A minibinder for a Helotiales Tr-type G domain-containing protein

The target was a Tr-type G domain-containing protein from Helotiales, possibly a single domain of it: MAPLEKTLSILGPAGAGKDTALGFLLFKLGGIDLFTAQRFERDGIKLYSDAVKDLQSRGLQLSFYTPNYHLVVSSGSSKVDCVILVIPTDSANVDFEKELVEAAGFSKSIIVLINKMDTVGWSEEVFRASVKSLGPATEGIFVIPFCALKGDNVLELSSKSLWYKNATLLEALETELSSS

The starting binder had 64 residues: MNELLKEFLRVNGEYVANPGDPILQMMLKYQFERYMEIVGKEVTDENFEAYMEKFRELVEILEQ

The site centred on target residues F27 to Y48, a stretch of helices and loops, and extended to a patch around Y65 and P67. The binder's N terminus and first helix lay against target F27, K28, A37 and E41. Its second helix ran from the P67 patch to target D33 and F35, and its third passed over target L34. All structures and effects on binding described here were computed, not measured.

The first design changed K to L at position 54, in the third helix, where the lysine rested against target L34. Predicted binding was essentially unchanged, and the starting sequence remained the working design. The leucine touched the same residue, suggesting that the lysine's aliphatic stem already supplied what this contact needed.

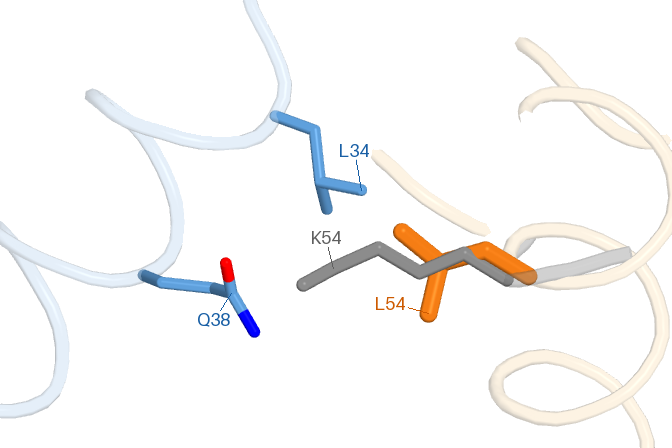
K to L at position 54, with the old side chain in gray, the new one in orange, and target L34 and Q38 in blue. These views use one predicted model apiece and draw its polar contacts as dashes; the description keeps to bonds found in a majority of the models.

Next came Y to G at position 35, in the second helix, where the tyrosine lay across target D33, L34 and F35. Predicted affinity was much higher, and this became the working design. Glycine only grazed D33 and F35, but binder M36 and V39 now reached target F35, while binder Q31 lost its contacts with target G30 and I32. Removing the ring probably let the helix settle against F35.

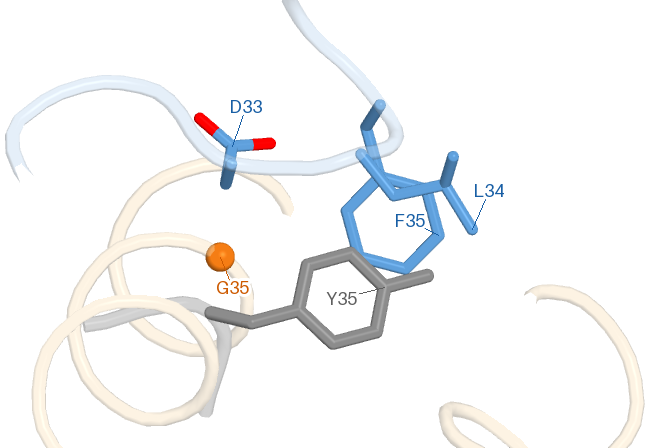
Y to G at position 35, beside target D33, L34 and F35.

In the first helix, L to K at position 5 replaced a leucine that touched target A37 and E41. The edit was expected to hurt and was not kept. The lysine formed a salt bridge with E41 but gave up A37, and binder L58 lost touch with target Q38. An exposed ion pair was apparently poor compensation for nonpolar packing.

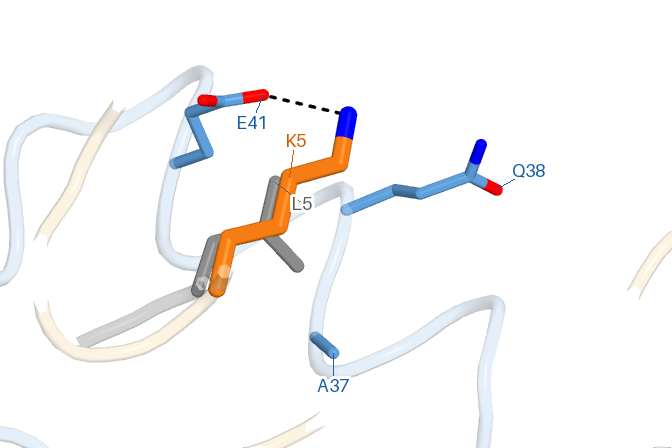
L to K at position 5, with target A37, Q38 and E41.

The edit Y to R at position 51 fell in the third helix. In the working design, this tyrosine packed against target L34 and F35 and hydrogen-bonded to the L34 backbone. Predicted binding was sharply reduced. Arginine still touched both residues but lacked the hydrogen bond, and contacts from binder K54 to target L34 and binder L58 to target Q38 disappeared. A flexible, charged chain probably could not brace this helix as the rigid ring had.

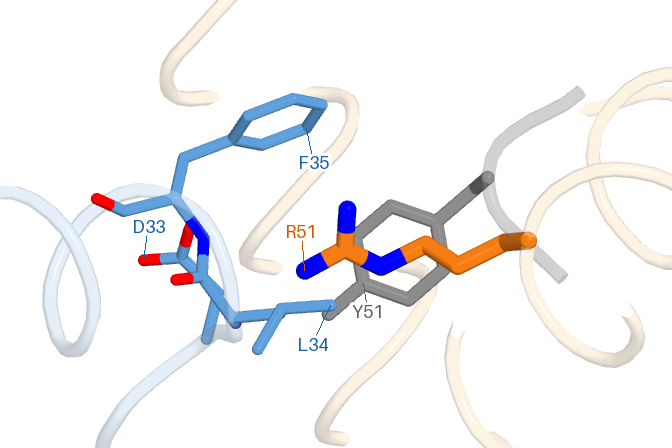
Y to R at position 51, near target D33, L34 and F35.

With G to F at position 35, a ring replaced the glycine that skimmed target D33 and F35. This was predicted to weaken binding, so glycine stayed. Phenylalanine made fuller contact with both residues, but binder M36 came off target F35, consistent with bulk here holding the neighbouring side chain away.

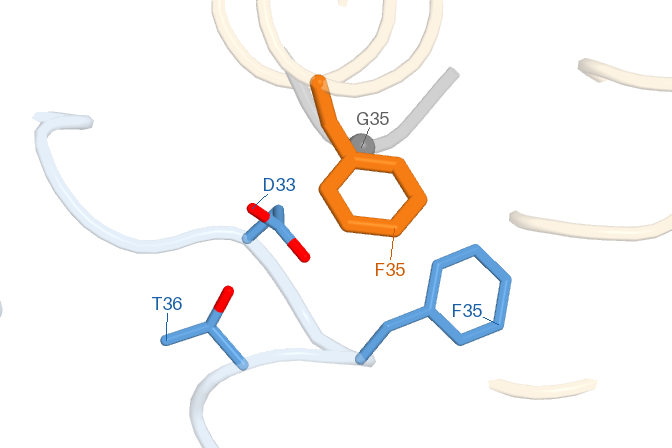
G to F at position 35, with target D33, F35 and T36.

At the N terminus, M to R at position 1 altered a residue whose contact was a backbone hydrogen bond to target E41. Predicted affinity was lower. Arginine merely brushed target K46, the hydrogen bond was gone, and binder N2 lost its hold on target E41 and I45. The terminus seems to have shifted, perhaps because a positive charge sat poorly near K46. Even a backbone contact can depend on the side chain attached to it.

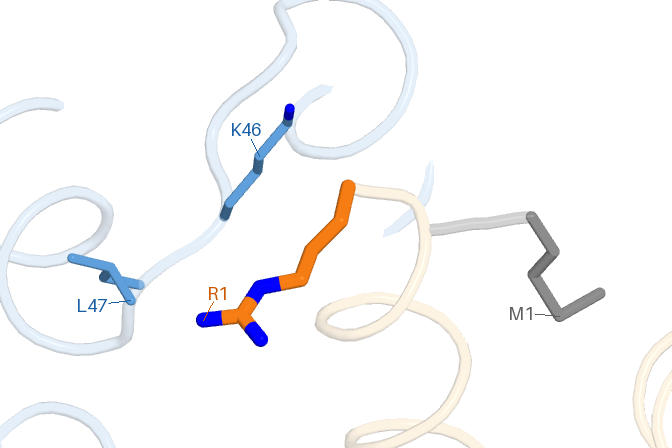
M to R at position 1, with the old binder superimposed on the new pose near target K46 and L47.

Another design tried L to E at position 5, again replacing the leucine against target A37 and E41. Predicted binding was reduced. Glutamate touched target Q38 and E41 but left A37, and its charge lay close to the like charge of E41. Binder N2 also lost its backbone hydrogen bond to E41. Repulsion may have contributed, but since both charges fared worse than leucine, lost nonpolar packing was the simpler shared explanation.

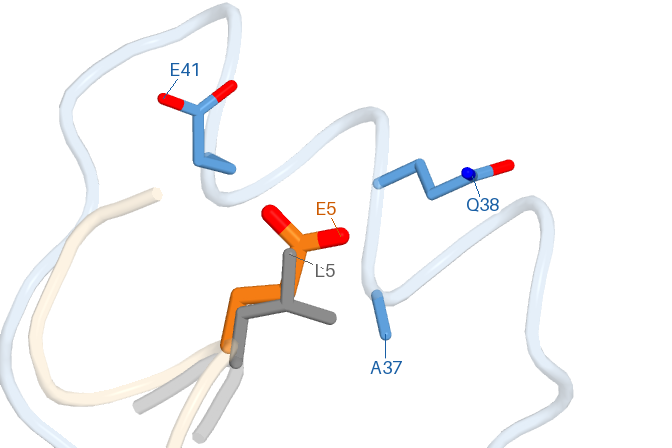
L to E at position 5, alongside target A37, Q38 and E41.

In the second helix, Y to L at position 30 exchanged a ring that sat against target P3 and Y65. The change was expected to hurt. Leucine kept both partners, but binder I23 and M26 lost target P67, with M26 now touching P3, and the salt bridge from binder E14 to target K28 broke. The larger ring may have set the helix position on which those contacts relied.

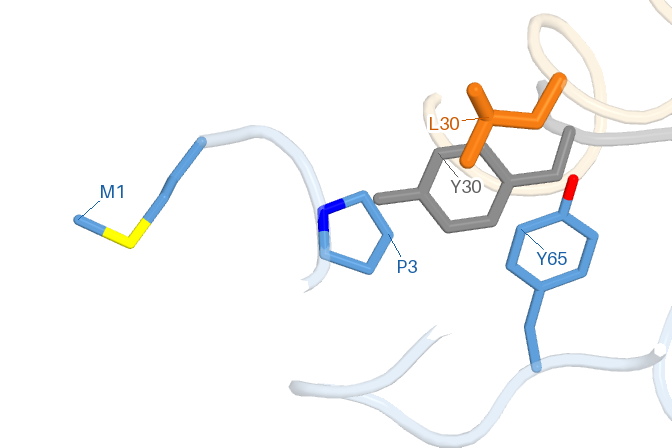
Y to L at position 30, with target M1, P3 and Y65.

The edit K to R at position 54 returned to the lysine lying on target L34. It left predicted binding about the same, and the lysine was retained. Arginine made the same contact, with no changes elsewhere. The position appeared tolerant, presumably because all three side chains tried offered L34 enough hydrocarbon.

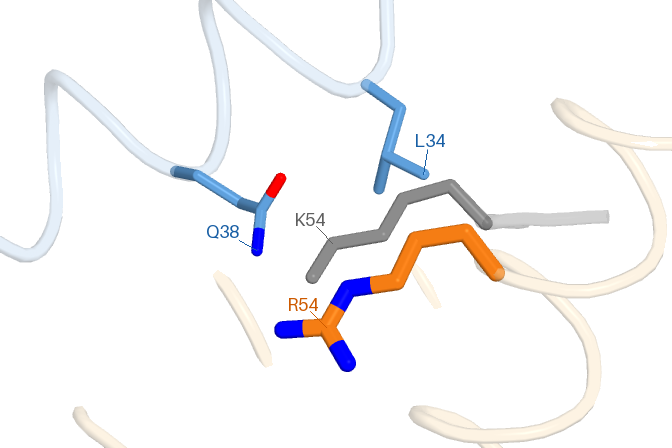
K to R at position 54, next to target L34 and Q38.

Then came M to H at position 36, where the methionine leaned on target F35. Predicted affinity was lower than for the working design. Histidine still met F35, but binder R34 lost its hydrogen bond to the target G31 backbone, and binder L58 left target Q38. A stiffer, more polar side chain probably fitted the phenyl ring less well than pliable methionine.

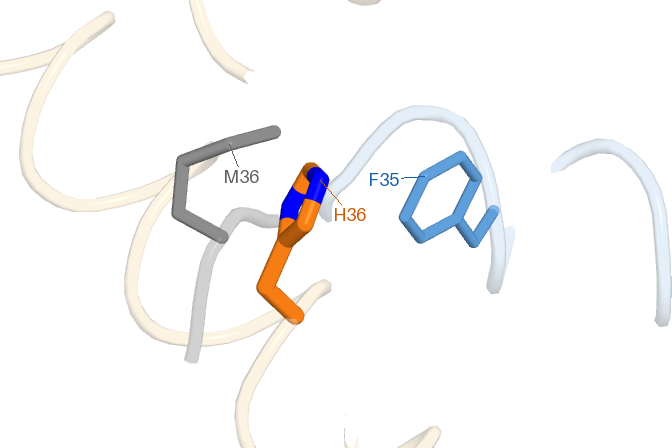
M to H at position 36, beside target F35.

Back in the first helix, V to I at position 11 added one carbon to a side chain touching target K28. This was predicted to strengthen binding, and it joined G35 in the working design. Isoleucine kept K28 and also reached target F27, which binder L4 and F8 already contacted. It likely filled a small gap at the edge of that hydrophobic cluster.

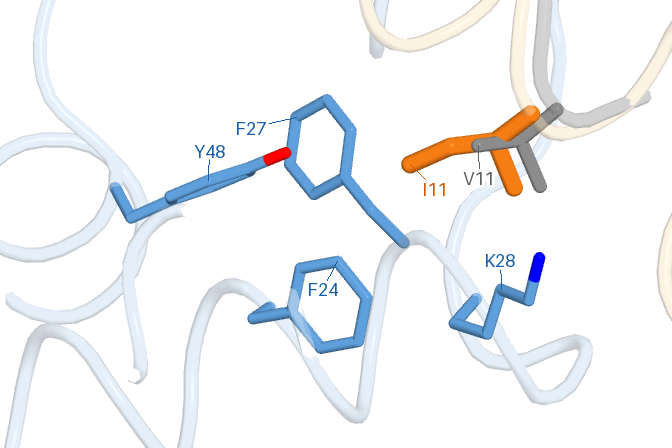
V to I at position 11, among target F24, F27, K28 and Y48.

On that background, M to W at position 26 enlarged a second-helix residue resting on target P67. Predicted binding was reduced, and methionine stayed. Tryptophan spread over target Y65, T66 and P67, but binder M27 lost Y65 and binder E14 lost its salt bridge to target K28. The indole seems to have won its extra surface at the expense of the fit elsewhere.

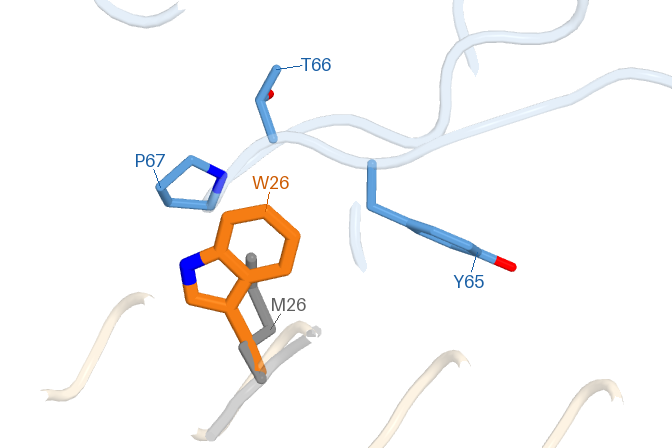
M to W at position 26, with target Y65, T66 and P67.

The edit G to L at position 35 put a branched side chain where glycine had made only glancing contact with target D33 and F35. Predicted affinity was far lower. Leucine packed against both, and binder Q31 regained target G30 and I32. However, binder M36, R34 and I23 lost their packing on target F35, G31 and P67, respectively. This partly recreated the starting arrangement. With tyrosine, phenylalanine and leucine all behind glycine, the likely problem was bulk, aromatic or not.

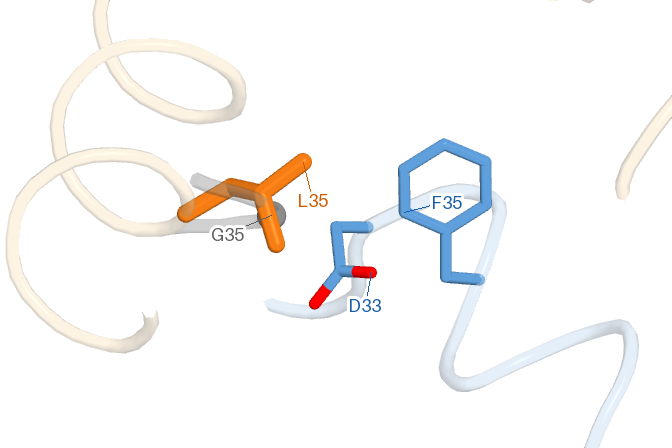
G to L at position 35, near target D33 and F35.

One helical turn away, Q to S at position 31 shortened a residue that lay against target D33. Predicted binding was improved, and the serine was carried forward with I11 and G35. It hydrogen-bonded to the backbone of target I32, and binder Y15 gained packing against target K28. Glutamine had lost its bond to I32 when position 35 became glycine, so the shorter donor probably suited the new spacing better.

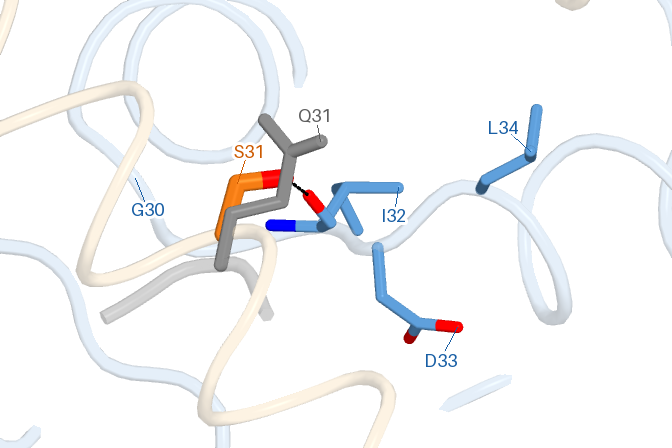
Q to S at position 31, with target G30, I32, D33 and L34.

With Y to K at position 51, lysine replaced the tyrosine that covered target L34 and F35 and bonded to the L34 backbone. The edit was predicted to weaken binding greatly and was dropped. Lysine found no consistent partner on the target, and binder L58 lost target Q38. Together with the arginine result, this pointed to a need for the tyrosine, although neither variant separated the value of its ring from that of its hydroxyl, or from the cost of adding a charge.

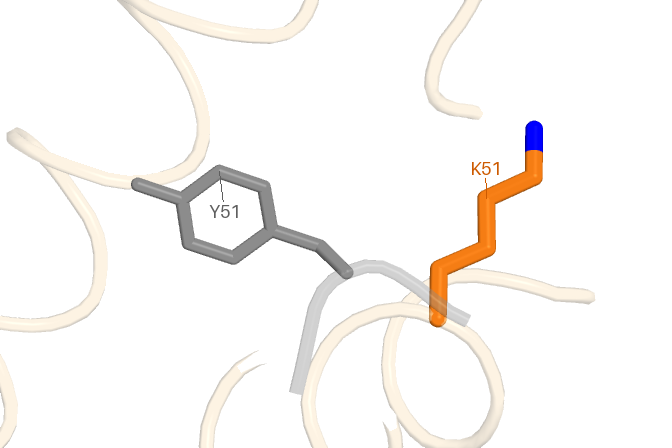
Y to K at position 51, with the old binder superimposed on the new pose and no target residue near enough to show.

The best design overall combined V to I at position 11, Q to S at position 31 and Y to G at position 35. Its predicted binding was much improved over the start, and its interface was modelled with confidence.

Its sequence was: MNELLKEFLRINGEYVANPGDPILQMMLKYSFERGMEIVGKEVTDENFEAYMEKFRELVEILEQ

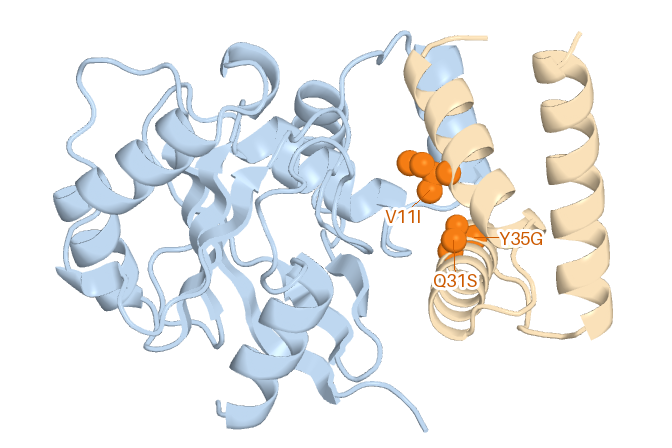
The whole final complex, with the target in pale blue, the binder in pale orange and the side chains that differ from the start as orange spheres.

Taken together, the predictions favored a nonpolar first-helix face, with binder L4, F8 and I11 around target F27 and binder L5 on target A37. They also favored covering target L34 and F35 with binder M36, V39, Y51 and L58, among which Y51 was especially costly to replace. Along the second helix, the preference was for glycine at position 35, a short hydrogen-bonding serine at 31, and M26 and Y30 against the target's P3, Y65 and P67 patch. Binder N2, E14, Y15 and R34 supplied polar contacts in the model, though they, like L4, F8, V39 and L58, were never varied. Position 54 was tolerant of the changes tried.

The predictions argued against bulk at position 35, either charge at 5, positive replacements at 1 or 51, tryptophan at 26, leucine at 30 and histidine at 36. They favored side chains sized to let their neighbours reach the target, even when a larger one would have touched more of it.